A tyrosine in a short, acidic loop of the target, a bacterial calcium-binding protein, lay where the two chains of an antibody Fv met, and the helices on either side of that loop completed the site. All structures and binding outcomes described here were predicted by computation, and none was measured in an assay.

Target sequence: MSSEIEDRISMEIIVDCYEPEEVAMGWYYYLESKLNFPFIAASTVGKSELTIIGLADEEDCLSHMYVLVDLNGDDEFLFPLENIAPINATAEESQAIADWKYWVFKLGGL

Starting Fv: VH: QITLKESGPTLVKPTQTLTLTCSFSGFSGSVERFSVGWIRQPPGKALEWLALIGMLFNEYHTTSLKTRLTISKDTSKNQVVLTMTNMDPVDTATYYCARLLHSAVSGDVMFGIWGQGTTVTVSS VL: ELVLTQPPSVSAAPGQKVTISCSGSSSNFGDYYISWYQQLPGTAPKLLIYDNNRRFSGIPDRFSGSKSGTSATLGITGLQTGDEADYYCGTEDKSLRTYVFGGGTELTVL

In silico complex, binder last:
Amino acid sequence: MSSEIEDRISMEIIVDCYEPEEVAMGWYYYLESKLNFPFIAASTVGKSELTIIGLADEEDCLSHMYVLVDLNGDDEFLFPLENIAPINATAEESQAIADWKYWVFKLGGL
Amino acid sequence: QITLKESGPTLVKPTQTLTLTCSFSGFSGSVERFSVGWIRQPPGKALEWLALIGMLFNEYHTTSLKTRLTISKDTSKNQVVLTMTNMDPVDTATYYCARLLHSAVSGDVMFGIWGQGTTVTVSS
Amino acid sequence: ELVLTQPPSVSAAPGQKVTISCSGSSSNFGDYYISWYQQLPGTAPKLLIYDNNRRFSGIPDRFSGSKSGTSATLGITGLQTGDEADYYCGTEDKSLRTYVFGGGTELTVL
Repeated sequence: MSSEIEDRISMEIIVDCYEPEEVAMGWYYYLESKLNFPFIAASTVGKSELTIIGLADEEDCLSHMYVLVDLNGDDEFLFPLENIAPINATAEESQAIADWKYWVFKLGGL
Repeated sequence: QITLKESGPTLVKPTQTLTLTCSFSGFSGSVERFSVGWIRQPPGKALEWLALIGMLFNEYHTTSLKTRLTISKDTSKNQVVLTMTNMDPVDTATYYCARLLHSAVSGDVMFGIWGQGTTVTVSS
Repeated sequence: ELVLTQPPSVSAAPGQKVTISCSGSSSNFGDYYISWYQQLPGTAPKLLIYDNNRRFSGIPDRFSGSKSGTSATLGITGLQTGDEADYYCGTEDKSLRTYVFGGGTELTVL
């Protein structure tokens, strides 16, 4: 339910955060604790299948959450977390990504 | 459930430096991820916010006392530390630490979990 | 700097309703979100209400909050002798990056 997600964001994810960069780090630590890498996801903006190999570095996530997408095993690029839909995700992983999407799309994001 | 507890001296002489600690229990992580404020209350008077230390170690102080206050984290002891210099009898109060909350809906902050408080008397 | 003003005291009989007001010195007070704290005699403050009208976890629904453009109000219905306490409003002063409490209101249940 939307009220459960709002409560989780306030009481668990951003609970200790004051500055915008702290809010971003609250999300980063929550997502890092819930997501297991690597995994396969669909792009919601282009129908591509993506291999997700991690969260981007903290320094790249000070204003938004990005994942690292593998490119041919040699390179990687940043991709917005809200633009993926995981395939074969656990309930915990699915909830974490749904929480981030709620934050971005319903609450205005960072 | 996370619990906060203040500790420090109960009696301080004028001009001395007060050091108070806020300790956490019911949590297995690190205090470096908490935002913690300090609030005081003189006997029979209102609450007065003193300082806040954020998750990124930024310090915020009430304007009137900012030159006397330092707030820091001791991650090795899992504590938040308030230091207040040049104590005066008017600084006699109960001192509380409290954990910050952040509303996802409004973006407002408030103090959701408080320690029991520690009473400090400043007297010669 | 923002100043929050509360009546020094209020009283009512058991079972009655009481309201406690909080008004701000700033012309943009309507943009602020107000929290309410209860301090029972000899104890630490406890968060009751945040976001003007949202009850914190475990707070009974006889405690309520509301806000107009000029003031915020804490309402307590079905008064009990155990409600005898000091009540504080509070908010962030966004211009100074500080937190502000009202002067407090002593509730006596007669």

Residues are numbered sequentially along each chain, not by an antibody scheme. In the starting design, the tyrosine, target Y18, was surrounded by heavy-chain L52, Y60, L100 and V109 and light-chain E92 and R97. Target D16 faced CDR-H1 and CDR-H3, while target E22 faced CDR-H2. Each variant was built from, and compared with, the best design so far, called the working design.

With heavy-chain R33Y/M55N, binding to the target was predicted to be poorer. R33 in CDR-H1 had rested against target Y29, and M55 in CDR-H2 had lain against target E22 while hydrogen-bonding to it through the backbone. The variant could not be placed reliably on the target. Losing a positive charge near an acidic surface or shortening the methionine may have been costly, but the effects were not separated.

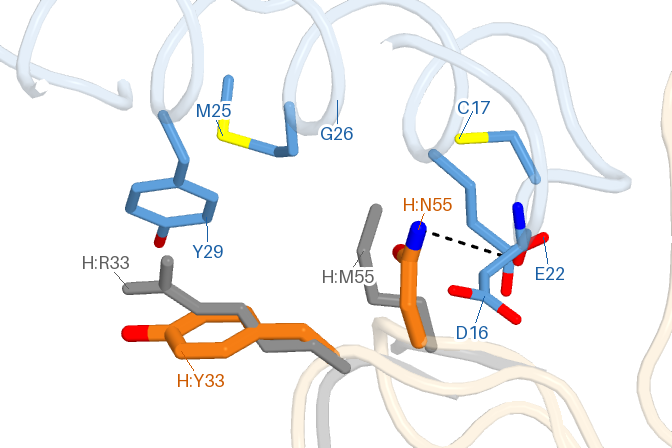
Heavy-chain R33Y/M55N is shown with old side chains in gray, new ones in orange, and target residues including E22, M25 and Y29 in blue. These views use one predicted model apiece and draw its polar contacts as dashes; a bond that most other predictions lack is treated as absent in the text.

The heavy-chain R99T/L101D variant probably bound the target far worse. In CDR-H3, R99 had formed a salt bridge with target D16, and L101 had grazed target M11 and V15. No dependable pose emerged. Together the edits removed the positive partner of D16 and put a carboxylate beside a hydrophobic patch, either of which could have contributed.

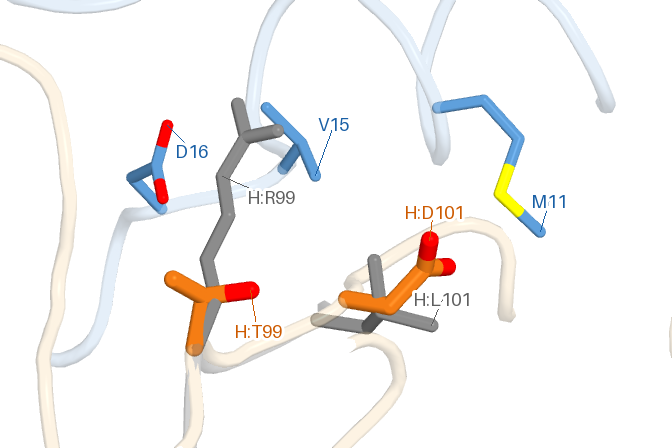
Heavy-chain R99T/L101D is laid onto the earlier design's pose, beside target M11, V15 and D16.

Heavy-chain variant G54S behaved in the model as an improved binder and became the working design. The CDR-H2 glycine had scarcely reached target E22, whereas serine hydrogen-bonded to it. A small hydroxyl donor suits a nearby carboxylate, which plausibly explained the gain. Heavy-chain M55 and L100 also picked up contacts with target C17 and D16, respectively, while heavy-chain A104 lost its packing against target S10.

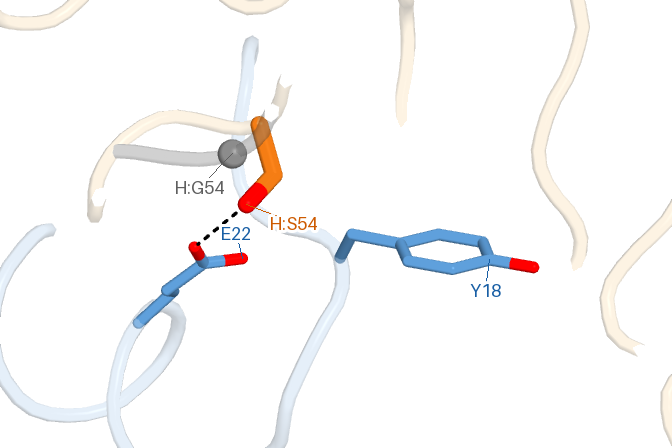
Heavy-chain G54S is shown with target Y18 and E22.

The computed binding outcome for heavy-chain F34M/L101F was a gain, and both edits were carried forward. Position 34 in CDR-H1 contacted target D16 with either side chain. At position 101, leucine had lain against target M11, and phenylalanine extended that contact to target V15. Elsewhere, heavy-chain M55 gained packing against D16 as heavy-chain L100 lost it. Fuller coverage of the hydrophobic patch was a reasonable explanation, although neither edit was tested alone.

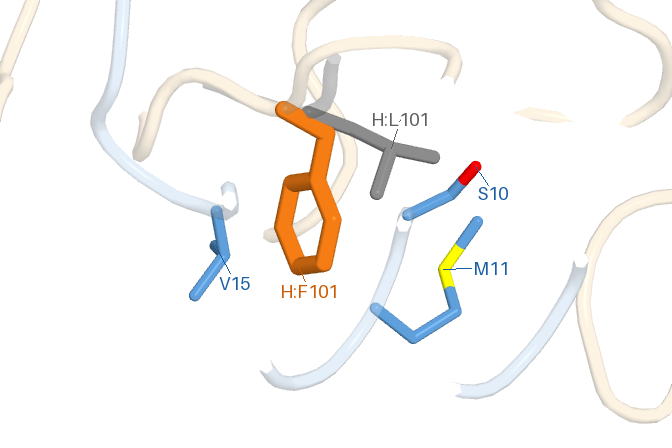
Heavy-chain L101F is shown with target S10, M11 and V15.

The predicted verdict on heavy-chain N58D was reduced binding. The neutral CDR-H2 asparagine had sat at the fringe of target E19 and E22. Aspartate, nearly the same shape, brought a negative charge close to E22, so repulsion was the likely cause. N58 was retained.

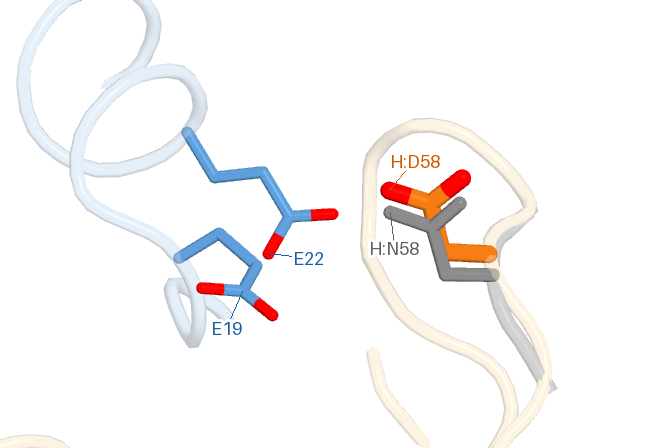
Heavy-chain N58D is shown with target E19 and E22.

Light-chain R54L yielded a binder expected to grip the target about as firmly as the working design. The CDR-L2 arginine had made a salt bridge with target E6 and a hydrogen bond with target S2. Leucine instead leaned against target M1 and S2. The new packing may have offset the lost polar contacts, or those contacts near the target's N-terminus may have contributed little. The edit was not adopted.

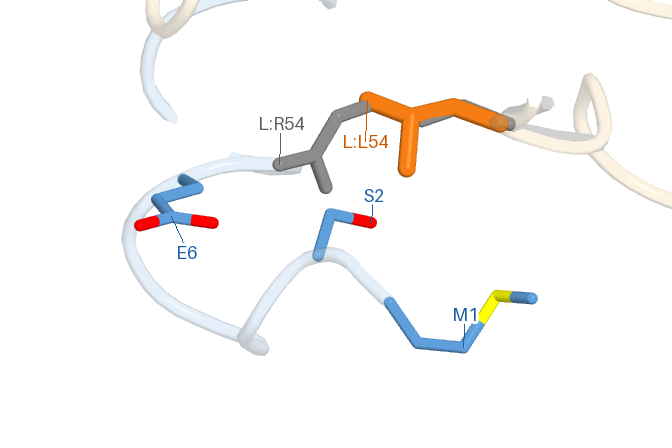
Light-chain R54L is shown with target M1, S2 and E6.

With heavy-chain Y60N, predicted binding was comparable, and the working design stayed as it was. The CDR-H2 tyrosine had contacted target Y18 and hydrogen-bonded to target E19, while asparagine only brushed Y18. The contacts did not explain why this loss was tolerated.

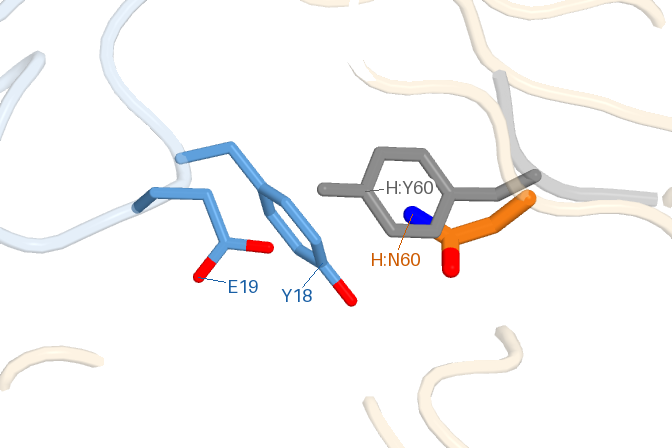
Heavy-chain Y60N is shown with target Y18 and E19.

The heavy-chain V109I variant bound the target about equally, according to the prediction. Both branched side chains at this CDR-H3 position rested on target Y18, so the extra carbon apparently fitted without adding anything useful. V109 was kept.

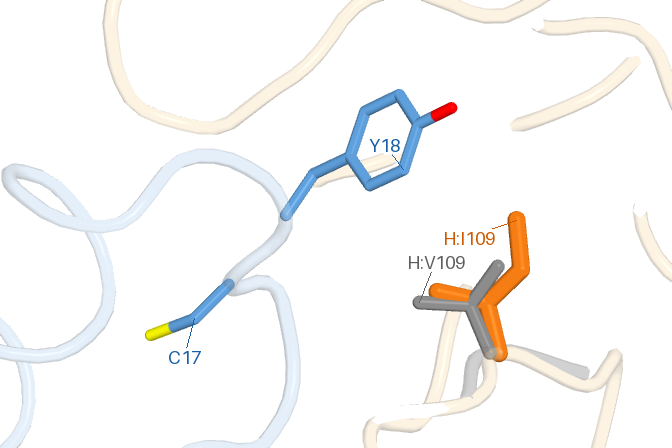
Heavy-chain V109I is shown with target C17 and Y18.

Heavy-chain variant S35R/Y60F was modelled as a severely compromised binder. S35 in CDR-H1 had fitted closely against target D16, with hydrogen bonds involving the backbone of each, and Y60 had engaged target Y18 and E19. The variant's position on the target was uncertain. Phenylalanine lacks the hydroxyl that had bonded to E19, but Y60N had given up that bond without evident cost. Crowding by the long arginine was therefore the likelier cause, though it was not isolated.

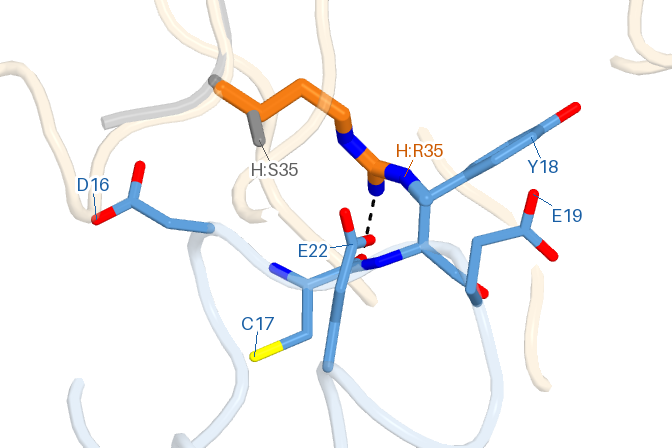
Heavy-chain S35R is shown with target D16, C17, Y18, E19 and E22.

For heavy-chain L52W, the predicted outcome relative to the working design was a large loss. Tryptophan at this CDR-H2 position still touched target Y18, as leucine had, but the surrounding contacts changed. Heavy-chain L100 no longer packed against Y18, heavy-chain R99 lost its packing against target D16, and heavy-chain M55 lost its backbone hydrogen bond to target E22. A new bond from heavy-chain N58 to E22 evidently did not compensate. The bulky indole seemed to have disturbed the fit around the target loop.

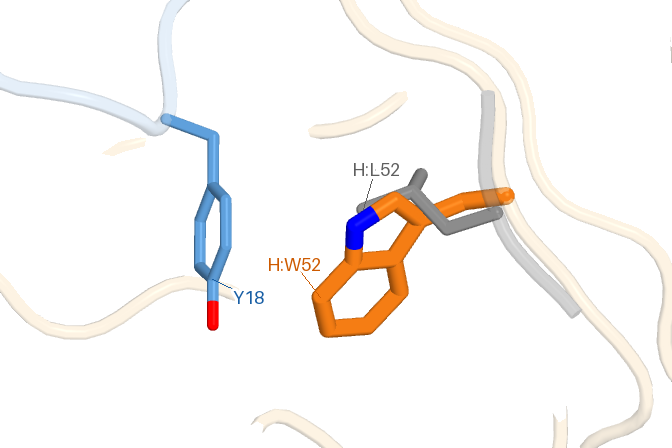
Heavy-chain L52W is shown with target Y18.

The computed verdict on heavy-chain F57S was improved binding, and the edit joined the working design. The CDR-H2 phenylalanine had made no consistent contact with the target, and serine only skimmed target E22. Heavy-chain S35 lost its hydrogen bond to the backbone of target D16, and heavy-chain R99 lost its packing against that residue. These changes did not account for the gain.

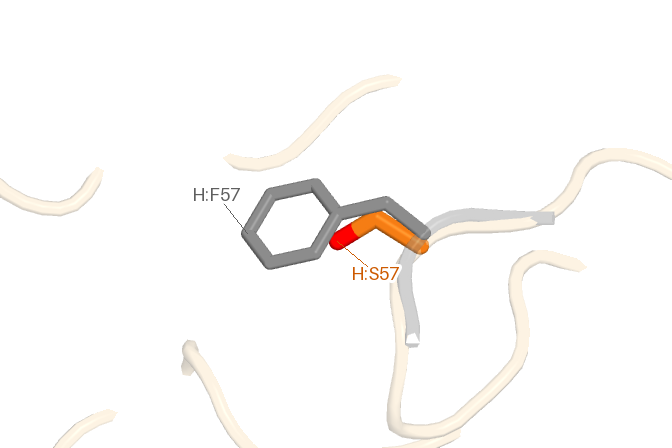
Heavy-chain F57S is shown with no target residue near enough to be drawn.

Heavy-chain H102K yielded a binder predicted to grip the target more firmly, and it was carried forward. The CDR-H3 histidine had contacted target I14 and hydrogen-bonded to the backbone of target C17. Lysine lay along target I14, C17 and V23 and bonded to the backbone of target Y18 instead. Its flexible hydrocarbon stem and terminal amine appeared to suit a nonpolar surface ending at a backbone carbonyl.

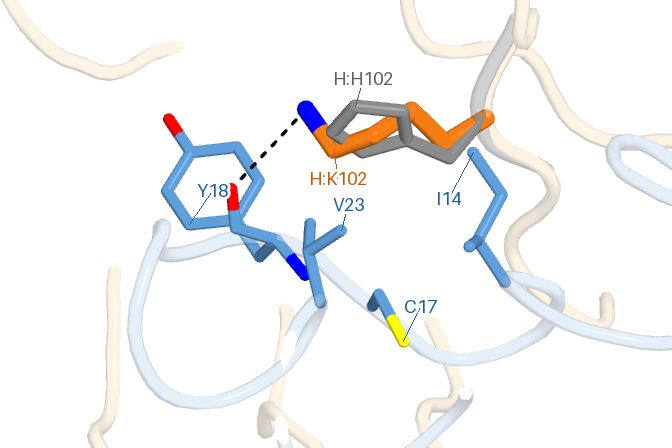
Heavy-chain H102K is shown with target I14, C17, Y18 and V23.

When heavy-chain L56V/A104V was introduced, binding was expected to be poorer. In CDR-H2, V56 kept the contacts with target E22 but exchanged target E21 for M25. In CDR-H3, V104 kept those with target I9 and S10 and added target E6 and W103, while heavy-chain V105 lost contact with E6. Heavy-chain S54, N58 and K102 also gained contacts with the target loop. The added contacts left the decline unexplained, and it could not be assigned to either edit. Neither was kept.

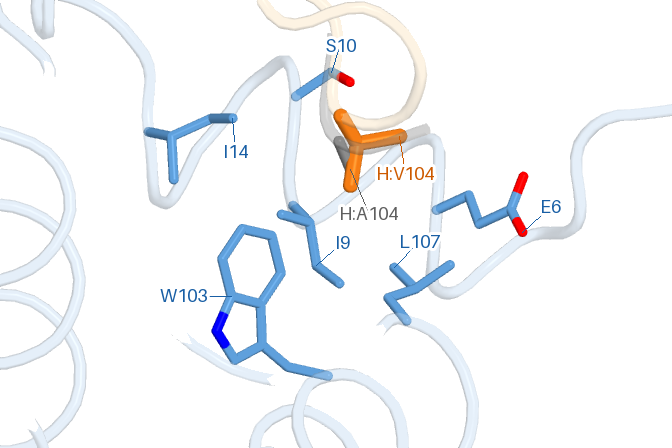
Heavy-chain A104V is shown with target residues including E6, I9, S10 and W103.

The light-chain R97K variant was predicted to bind about as well as the working design. Lysine preserved the CDR-L3 salt bridge with target E19 and added packing against target Y18. Either positive side chain seemed adequate here, and R97 remained.

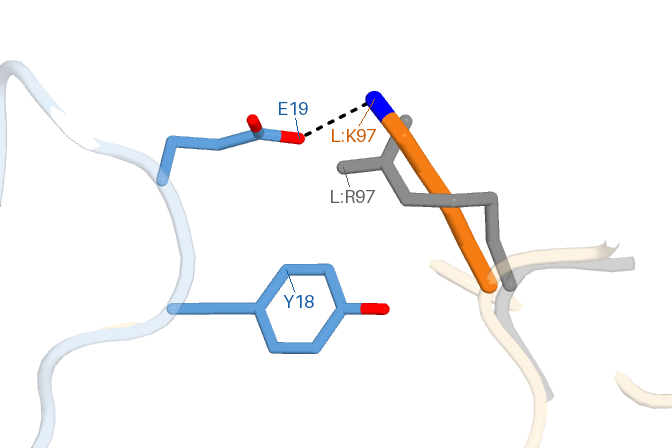
Light-chain R97K is shown with target Y18 and E19.

Light-chain variant Y50S/E92M behaved in the model as a weaker binder and was set aside. Framework Y50 had covered target M11, whereas serine made no lasting contact. In CDR-L3, methionine still lay against target Y18 but lacked the hydrogen bond that E92 had made to it. Light-chain R54 gained packing against target S2 and light-chain R97 a backbone hydrogen bond to Y18, while heavy-chain R99 lost contact with target V15. Uncovering M11, removing a polar partner of Y18, or both could have caused the decline.

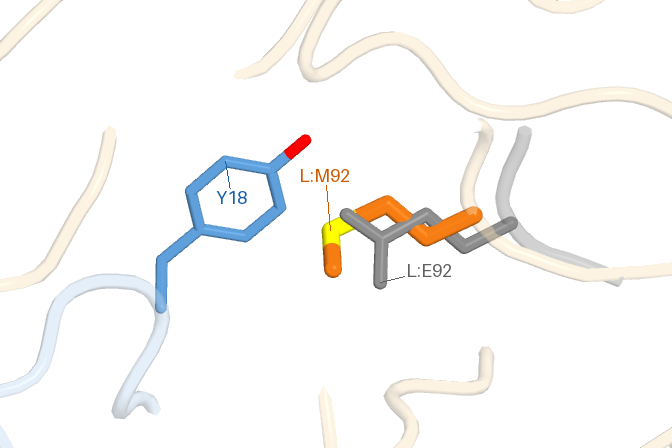
Light-chain E92M is shown with target Y18.

The best design overall carried heavy-chain F34M/G54S/F57S/L101F/H102K with an unchanged light chain. It was predicted to bind far better than the start, and its interface was modelled with confidence.

Final Fv: VH: QITLKESGPTLVKPTQTLTLTCSFSGFSGSVERMSVGWIRQPPGKALEWLALISMLSNEYHTTSLKTRLTISKDTSKNQVVLTMTNMDPVDTATYYCARLFKSAVSGDVMFGIWGQGTTVTVSS VL: ELVLTQPPSVSAAPGQKVTISCSGSSSNFGDYYISWYQQLPGTAPKLLIYDNNRRFSGIPDRFSGSKSGTSATLGITGLQTGDEADYYCGTEDKSLRTYVFGGGTELTVL

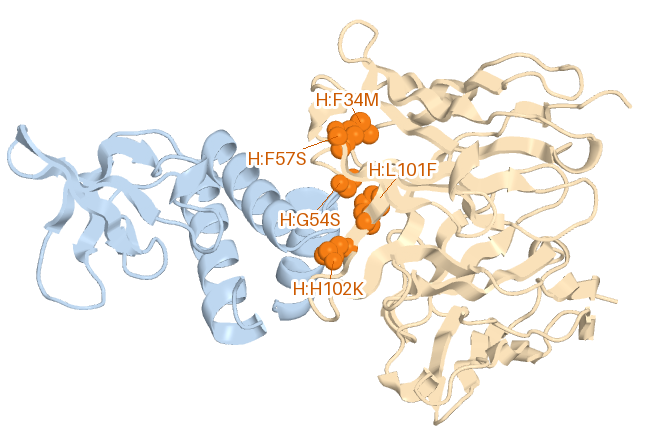
The whole final complex is shown with the target in pale blue, the binder in pale orange, and side chains that differ from the start as orange spheres.

Overall, the predictions favored a binder that fitted closely around target D16 and Y18 and offered hydrogen-bond donors or positive charges to the site's acidic residues. Heavy-chain S35 and R99 held D16, and leucine suited heavy-chain position 52, beside Y18, much better than tryptophan. Single edits supported a small hydroxyl at heavy-chain 54 for target E22, lysine at heavy-chain 102 for target I14, V23 and the loop backbone, and, for unclear reasons, serine at heavy-chain 57. Paired edits gave less direct support to aromatic rings at heavy-chain 101 and light-chain 50 over target M11, and to a hydrogen-bond acceptor at light-chain 92 for Y18. Heavy-chain 60 and 109 and light-chain 54 and 97 tolerated the single edits tried.

The predictions disfavored a negative charge at heavy-chain 58 and excess bulk at heavy-chain 52. With the caution owed to paired edits, they also argued against a long side chain at heavy-chain 35, a carboxylate at heavy-chain 101, and loss of the salt bridge between heavy-chain R99 and target D16.